What a greasy, charge-rimmed site asks of a nanobody

Let's start with the chemical problem. The target was a pyridoxamine 5'-phosphate oxidase family protein from Acidimicrobiales, and the site in question is mostly greasy: valines V53, V55 and V56, then L102, V105, L117, P118, M119 and A129. Scattered among them are charges, with E50 and E51 negative and R57 and R131 positive. A binder has to cover the grease without stranding a charge or a polar group against it.

The binder was a nanobody, gripping through its three CDR loops and a little framework. Residues are numbered straight along each chain as shown, not by an antibody scheme. Everything here, structures and outcomes alike, came from computation; nothing was measured at the bench.

Target: MWIDQRGSEVLPRGESLRLLAAAAKEGAVGRLAVSTPGAPVLHPVNFAFEEGVVVVRIGVGSMARHVPGNLVAFEVDGIESEPGRAGGVAWSVLVRGLATSLDTVGAATSEFASSPLPMVPEPGEHVVAIRPDVVTGRRFAVGTSVLTGDRGE
Starting nanobody: EVQLVESGGGTVQPGGSLRLSCEVSGTSRFLIGRGWDRQAPGKQRELVATIFIFGGTYYADSVKGRFAISRDKDKNTVYLEMNNLKPEDTAVYYCDVLIFNIESGIPHRSWGQGTQVTVSS

Co-folded model of the target and the binder:
């Protein structure tokens, strides 16, 4: 177990993937980031974690233009309650990998249907798969905000 | 390896109903779709219904409004509710899964052993 001097724990890959899977099951929101010619773009996304693969649904707009076929970063985080710890323990999981469009899969399998298969319920939305080739997991203590006006102000 | 176990087939009168079930197990593969094909005697296999990972659905024109596909994620089971059945629906119904290989980008299907549905007076 590797811990920095501020108590941040580096998580093994297996633990990081278990946190990712649990977050997906709970319906947590992730963040998807991609480089563009002008600036990096980051948007919240709904996601699933299926058989070791991060699957995201992205809407219309800049994400749809820049994510498929490119290297991306995906991040999800949360806070766990710890017995005897008032602020809880935060965790984060960062995944880097190539984003593969599943829209092409729908087209490739249409030979068995009279029309293109609707991979998503909403037109203009895209489904993208990200294999977690690089996984970085962290766990760290969460401090109490001084701006909340507790008695320690 | 994926294992597919169908149940719920049988014989019914025209206008009757059946519910097919398929338990999906033993997979280390990425499944993007789950569904049902059918093959009637002397006809080619046709895709009947599919439910995709984010809830998109497909139905063959011949079954729209009569059949409903759904899944139970906790049991890893896909269902086909078949209502107002017609003699033309008589076929062997196969559970299928659409598997995506993220390394190659190439999809393929795997099928179960099938369950007989017969609609006759």

In the starting model, CDR1 placed F30 and I32 on the grease, CDR2 added F52, I53, F54 and Y58, and CDR3 brought L98, F100, I102 and P107, plus E103 in a salt bridge with the target's R131. Each step below was judged against the running best, which at the outset was this design.

The first step was R29I+I32L in CDR1 with F52Y in CDR2. Basically, R29I+I32L+F52Y was predicted to push binding downward. Before, R29 only grazed the target's E51, I32 sat against V105 and M119, and F52 covered L117, P118 and M119. The model gave no dependable placement for the new side chains. Perhaps tyrosine's polar hydroxyl suited that greasy patch poorly, but the mutations can't be separated. The running best stayed as it was.

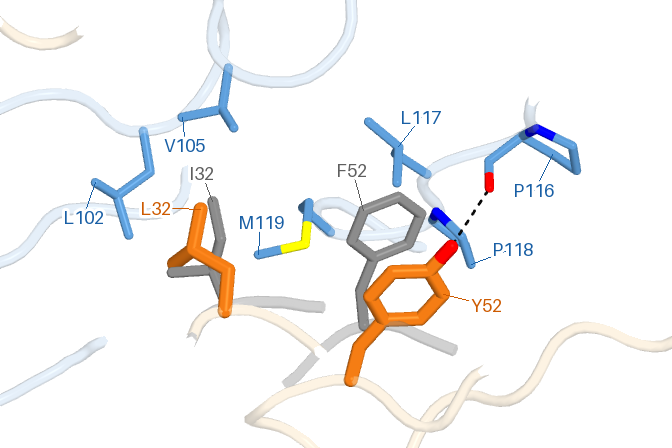
Close-up of F52Y and I32L, old side chains gray and new ones orange, with target residues L102, V105, P116, L117, P118 and M119 in blue. Here and below, any dashes link polar atoms that lie close in one sampled model; the text goes by what most predictions agree on, which may be fewer bonds.

The next step was F30L in CDR1 with F52M and G56I in CDR2. Computationally, the binder carrying F30L+F52M+G56I bound favorably compared with the running best. L30 kept the target's E50 and V55 but gave up V53 and L102, and M52 kept only M119. At 56, where glycine had merely brushed M119 and P121, isoleucine settled on P121. One likely contributor is that new greasy side chain where there had been none, though the three were never tested apart. All three were carried forward.

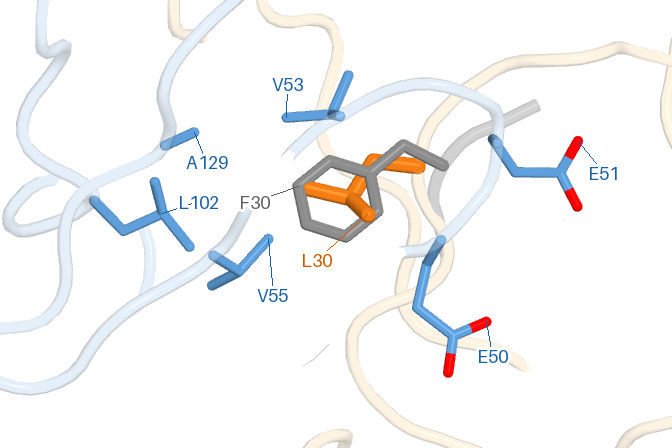
Close-up of F30L, with target residues E50, E51, V53, V55, L102 and A129.

Then came T50S+F54S in CDR2 and P107T in CDR3. The thing to know about T50S+F54S+P107T is that it was predicted to weaken the interaction with the target, and by a lot. F54 had covered F47, A48, V55, V56 and R57; S54 only brushed R57. S50 nearly let go of L117, and T107 traded T104, V105 and A108 for T109. The salt bridge between the binder's R34 and the target's E50 vanished too. Serine is probably too small and polar to replace phenylalanine on that patch, but the blame is shared. The running best was unchanged.

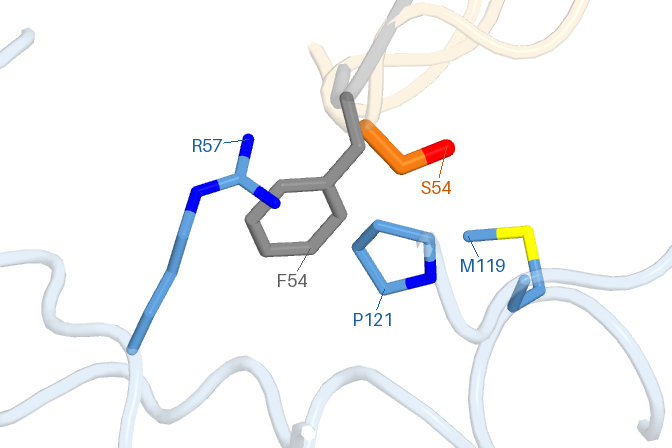
Close-up of F54S, the old binder laid onto the new pose, with target residues R57, M119 and P121.

The following step stayed in CDR3: I102Q+P107L+R109W. As for I102Q+P107L+R109W, the binder ended up binding much worse in the prediction. I102 had been resting on the target's V53, A129 and R131, P107 on T104, V105 and A108, and R109 on F112. None of the replacements could be placed with confidence, so the new contacts are unknown. A polar glutamine facing V53 and A129 is a plausible part of the trouble, no more than that. The running best did not move.

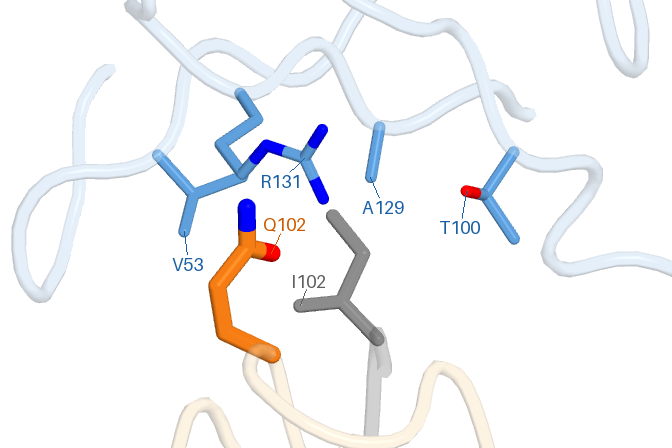
Close-up of I102Q, with target residues V53, T100, A129 and R131.

Next, L30D in CDR1 was joined to F100Y and P107A in CDR3. The L30D+F100Y+P107A variant's grip on the target was predicted to be far looser than before. L30 had been lying on E50 and V55, F100 on L102 and V105, and P107 on T104, V105 and A108. Again the modelled pose was too uncertain to read new contacts from. Aspartate would put a negative charge near the target's own negative E50 in place of a greasy side chain, which probably hurt. The other two mutations remain untested alone here, and the running best held.

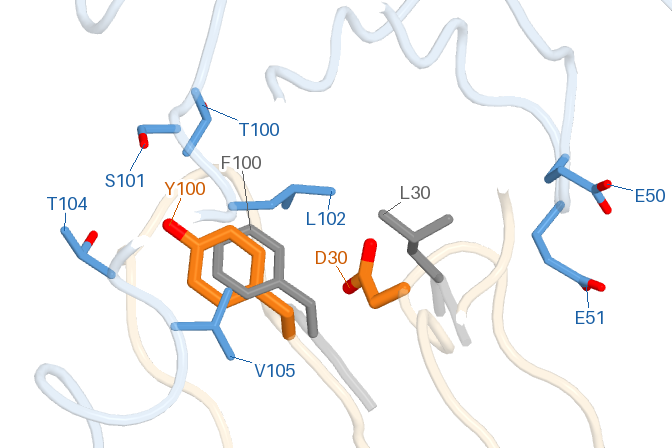
Close-up of F100Y and L30D, with target residues E50, E51, T100, S101, L102, T104 and V105.

F54S returned in the next step, now with L98I and P107F in CDR3. Were the binder to take on F54S+L98I+P107F, the predicted result would be a loss of binding. S54 gave up the greasy patch and kept a hydrogen bond from its backbone to R57. I98 just grazed V105, where L98 had sat firmly, while F107 covered L102, V105 and A108. The whole pose shifted, and the R34 salt bridge to E50 was lost. As before, serine probably left the patch under 54 poorly filled, though it had company. The running best stayed put.

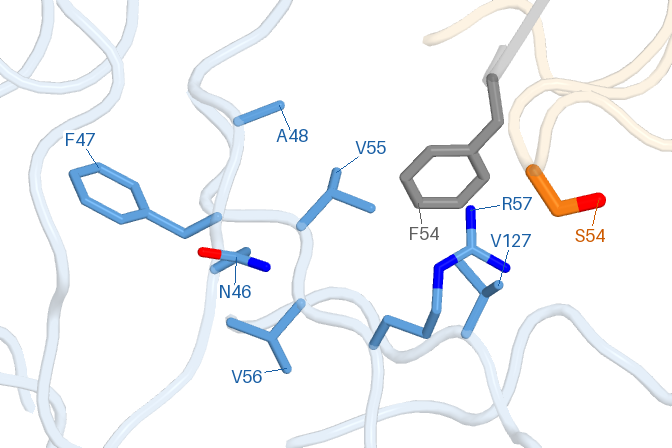
Close-up of F54S, with target residues N46, F47, A48, V55, V56, R57 and V127.

Now a single mutation, Y58N in CDR2. Basically, Y58N was predicted to push binding nowhere. Y58 had been sitting on the target's P118, and N58 sat there as well. Elsewhere, E103 regained its salt bridge with R131, and P107 exchanged A108 for T109. Since the contact with P118 survived, the aromatic ring was apparently not essential. With no gain to show, Y58N was not carried forward.

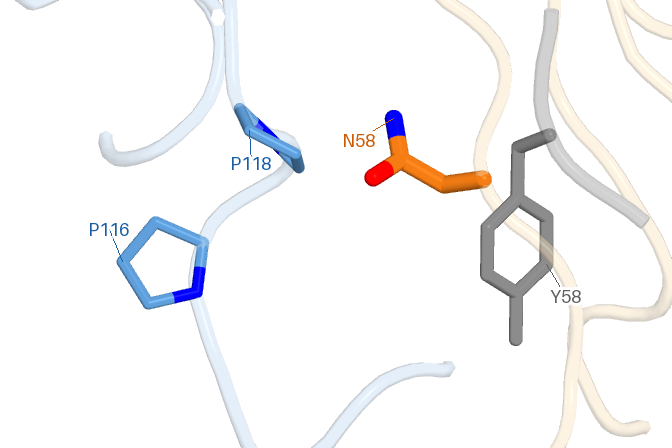
Close-up of Y58N, with target residues P116 and P118.

The next step combined I32Y in CDR1, I53L in CDR2 and F100Y in CDR3. Computationally, the binder carrying I32Y+I53L+F100Y bound comparably to the running best. Y32 kept L102 but lost V105 and M119, and L53 kept V55 but lost A48 and E50. Y100 went the other way, leaving V105 while reaching V53, T100 and A129 beside L102. The pose shifted, and the R34 salt bridge to E50 went missing. Gains and losses may have offset each other, and the running best remained.

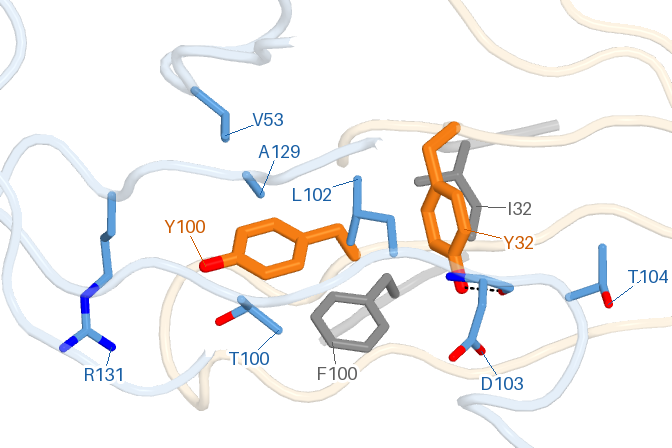
Close-up of F100Y and I32Y, with target residues V53, T100, L102, D103, T104, A129 and R131.

Position 54 came up again, this time alone, as F54M. The thing to know about F54M is that it was predicted to strengthen the interaction with the target. M54 kept V55 and V56 and added V127, while leaving F47, A48 and R57. Around it, M52 picked up L117, D37 reached F112, and the side chain of R109 made a hydrogen bond to the backbone of the target's T109. Methionine is greasy like phenylalanine but more flexible, which may have helped it settle among the valines. F54M joined the running best.

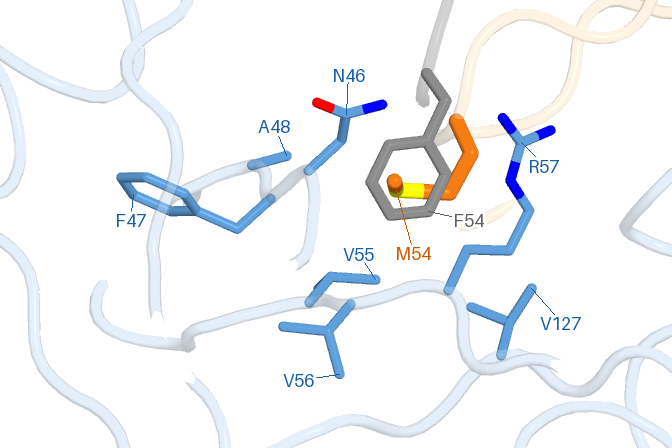
Close-up of F54M, with target residues N46, F47, A48, V55, V56, R57 and V127.

After that came I53V in CDR2 with E103W in CDR3. As for I53V+E103W, the binder ended up binding better, by prediction. V53 of the binder held the same neighbors as isoleucine had, E50 and V55. At 103, glutamate had barely brushed R131, whereas tryptophan lay against both R131 and P132. The binder's backbone at L47 also gained a hydrogen bond to S115, and L98 reached L117. A broad aromatic ring can sit well against an arginine and a proline, so W103 is the likelier contributor, though this step doesn't isolate it. Both mutations were carried forward.

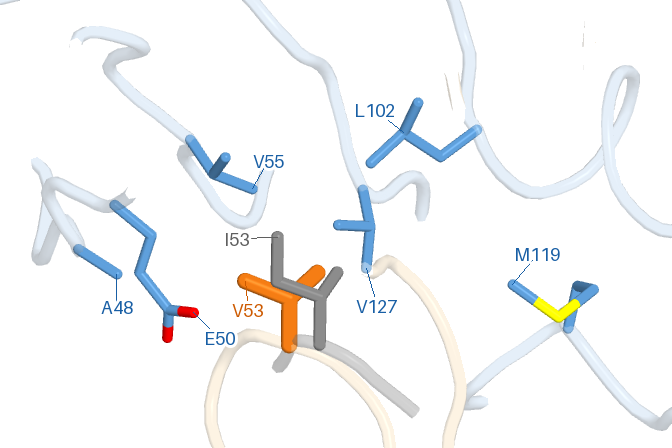
Close-up of I53V, with target residues A48, E50, V55, L102, M119 and V127.

The next step was R34D in CDR1 with I102L in CDR3. The R34D+I102L variant's grip on the target was predicted to be far looser than before. R34 had been in a salt bridge with the target's E50; D34 found no steady partner. L102 of the binder still covered V53, A129 and R131, swapping I130 for T100. Putting a negative charge where a positive one had faced E50 is the likely main fault, though I102L came along with it. The running best was kept.

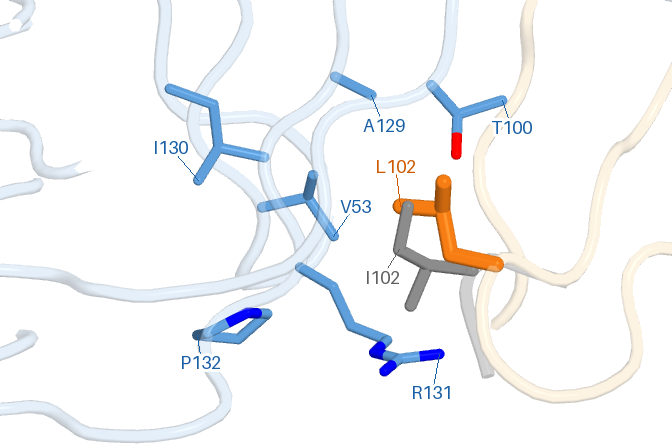
Close-up of I102L, with target residues V53, T100, A129, I130, R131 and P132.

I102L appeared again, with S28A in CDR1 and Y58F in CDR2. Were the binder to take on S28A+Y58F+I102L, the predicted result would be a loss of binding. A28 grazed E51 just as serine had, and F58 stayed on P118. L102 kept V53, A129 and R131 but let go of I130. Farther off, M54 lost F47 and L98 lost L117, while R34 formed a salt bridge with E51. These contacts don't single out a cause, and the running best stood.

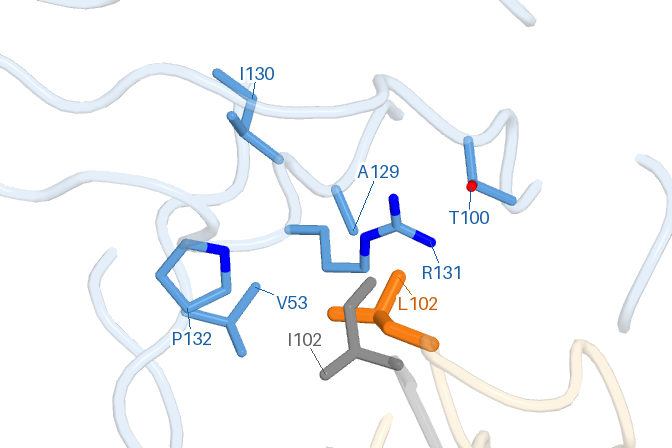
Close-up of I102L, with target residues V53, T100, A129, I130, R131 and P132.

Next up was S28K in CDR1, I56R in CDR2 and L98Y in CDR3. Basically, S28K+I56R+L98Y was predicted to push binding nowhere. K28 still just grazed E51. R56 left P121 and made a salt bridge with the target's E122, and Y98 kept L117 but dropped T109. M54 gained V127 and a hydrogen bond from its backbone to R57, while I32 lost V105. The new charge pair may have made up for the greasy contact at P121. None of the three was adopted.

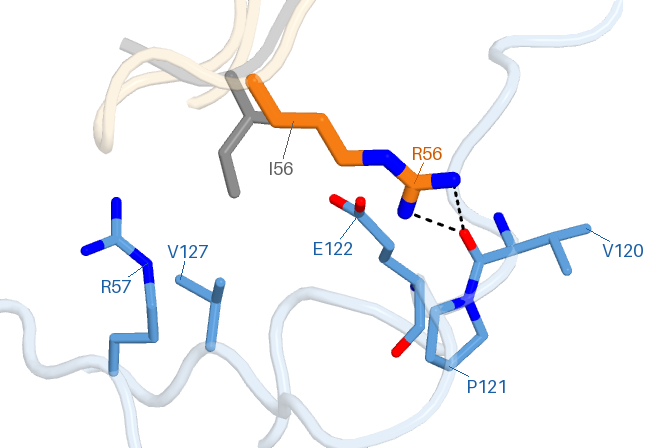
Close-up of I56R, with target residues R57, V120, P121, E122 and V127.

Then M54L in CDR2 was paired with W103R in CDR3. Computationally, the binder carrying M54L+W103R bound unfavorably compared with the running best. L54 held V55, lost F47, A48 and V56, and gained R57 and V127. R103 ended up close to the target's R131, and the backbone hydrogen bond from L47 to S115 disappeared. Two positive charges near each other probably cost something, but the pair leaves M54L's share open. The running best was untouched.

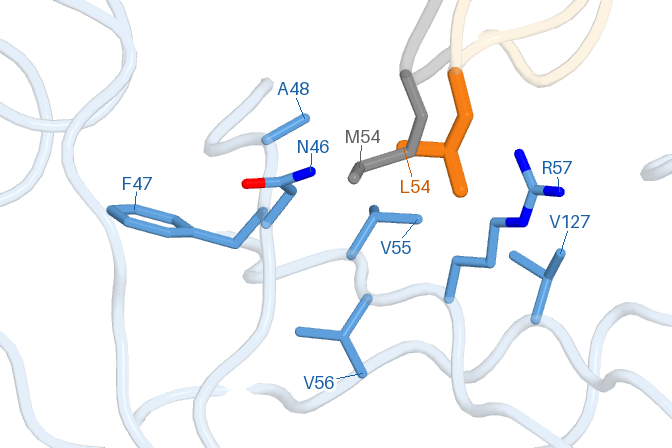
Close-up of M54L, with target residues N46, F47, A48, V55, V56, R57 and V127.

The following step took one mutation from each loop: L30Y, I56E and I102V. The thing to know about L30Y+I56E+I102V is that it was predicted to weaken the interaction with the target severely. Y30 moved from V55 to V53. E56 stayed on P121 and even gained a salt bridge with R57. V102 kept V53 and R131 but lost A129 and I130. Valine is smaller than isoleucine and may have left that pocket underfilled, yet the size of the drop can't be assigned to any one change. Nothing was carried forward.

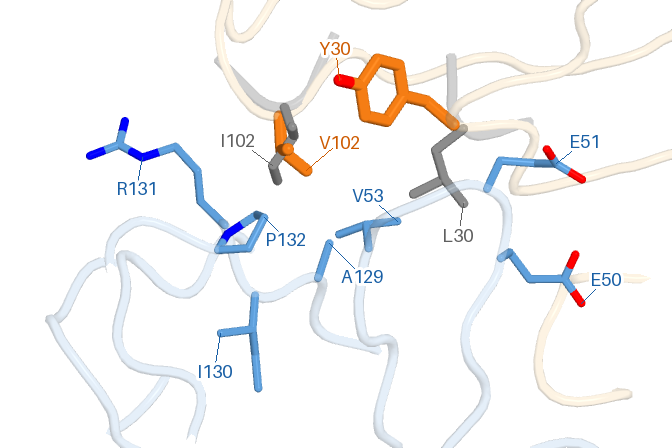
Close-up of I102V and L30Y, with target residues E50, E51, V53, A129, I130, R131 and P132.

Next came L30M in CDR1 with Y58L in CDR2. As for L30M+Y58L, the binder ended up binding worse in the model. Locally that's a puzzle: M30 touched E50 and V53 as well as V55, and L58 simply moved from P118 to L117. The losses lay elsewhere, in the R34 salt bridge to E50, the L47 backbone hydrogen bond to S115, and the contact between L98 and L117. Those may account for the result, but the contacts at the mutated positions don't. The running best held.

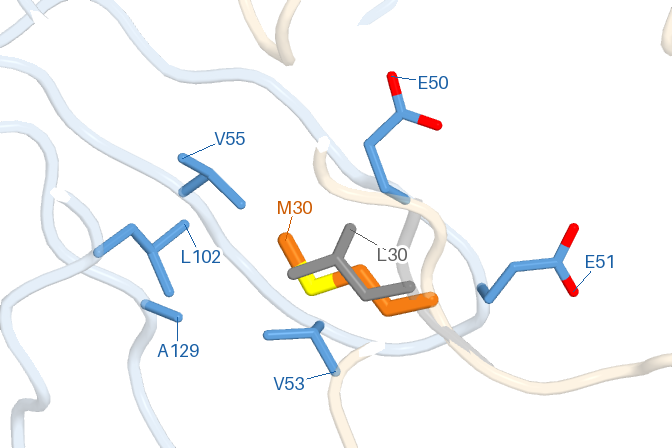
Close-up of L30M, with target residues E50, E51, V53, V55, L102 and A129.

Position 30 was then changed alone, as L30Q. The L30Q variant's grip on the target was predicted to be far looser than before. L30 had been resting on V55; Q30 barely met E51. I56 gained R57 and V127, but the R34 salt bridge to E50 and the contact between L98 and L117 were gone. A polar side chain was probably a poor substitute for a greasy one beside V55. The running best stayed the same.

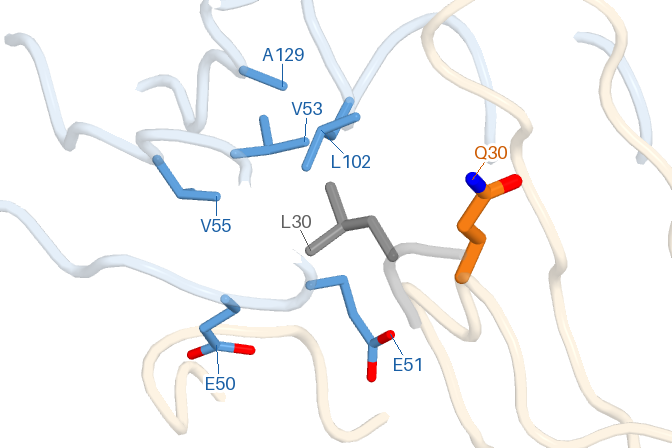
Close-up of L30Q, with target residues E50, E51, V53, V55, L102 and A129.

The next step was W103R by itself. Were the binder to take on W103R, the predicted result would be a large loss of binding. Tryptophan had covered R131 and P132, and arginine instead brought a positive charge close to the positive R131. The backbone hydrogen bond from L47 to S115 and the contact between L98 and L117 went as well, despite small gains by M54 at N46 and I56 at R57. Like charges, plus the lost aromatic surface, are the probable reason. W103 stayed.

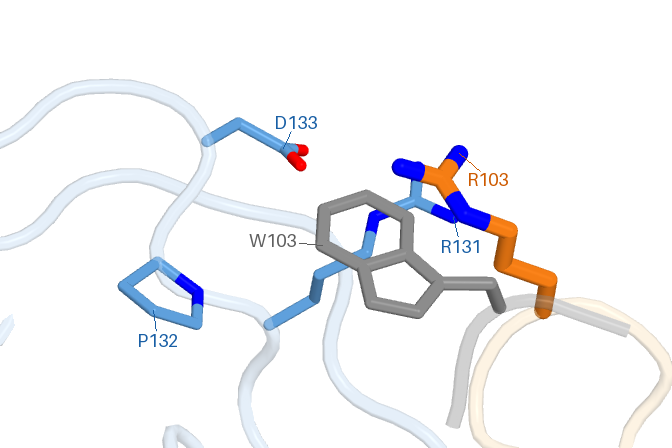
Close-up of W103R, with target residues R131, P132 and D133.

That was the last step. The best design overall was the one reached with I53V+E103W, which carries F30L, F52M, I53V, F54M, G56I and E103W relative to the start. It was predicted to bind far better than the starting nanobody, with a confidently modelled interface.

Final nanobody: EVQLVESGGGTVQPGGSLRLSCEVSGTSRLLIGRGWDRQAPGKQRELVATIMVMGITYYADSVKGRFAISRDKDKNTVYLEMNNLKPEDTAVYYCDVLIFNIWSGIPHRSWGQGTQVTVSS

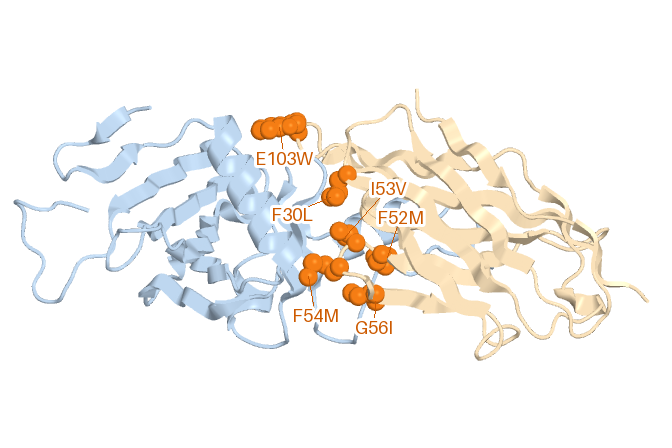
The whole final complex, target pale blue and binder pale orange, with the side chains that differ from the start as orange spheres.

So what does this target want from a binder? The predictions favor a greasy surface with a few well-placed charges. At 30, they favor leucine on V55: glutamine alone was a large loss, and aspartate, tyrosine and methionine all came in losing combinations. At 54, methionine among F47, A48, V55 and V56 did best, an improvement over phenylalanine when tested alone. Serine there lost in company twice, and leucine once.

At 103, they favor tryptophan against R131 and P132, and arginine is the thing to avoid. At 102, isoleucine sits on V53, A129, I130 and R131; glutamine, leucine and valine all appeared in losing steps, but never alone. At 34, keep the positive charge that pairs with E50, since aspartate came with a large loss, if alongside another change.

Other positions look more forgiving. At 58, asparagine did as well as tyrosine. At 56, isoleucine on P121 came in with an improvement, and arginine facing E122 was tolerated in a group, whereas glutamate was part of a large loss. At 100, phenylalanine is the safe choice, because tyrosine was neutral in one group and part of a large loss in another. In short, the predictions favor greasy side chains over the valines, an aromatic against R131, a positive charge facing E50, and no like charges face to face.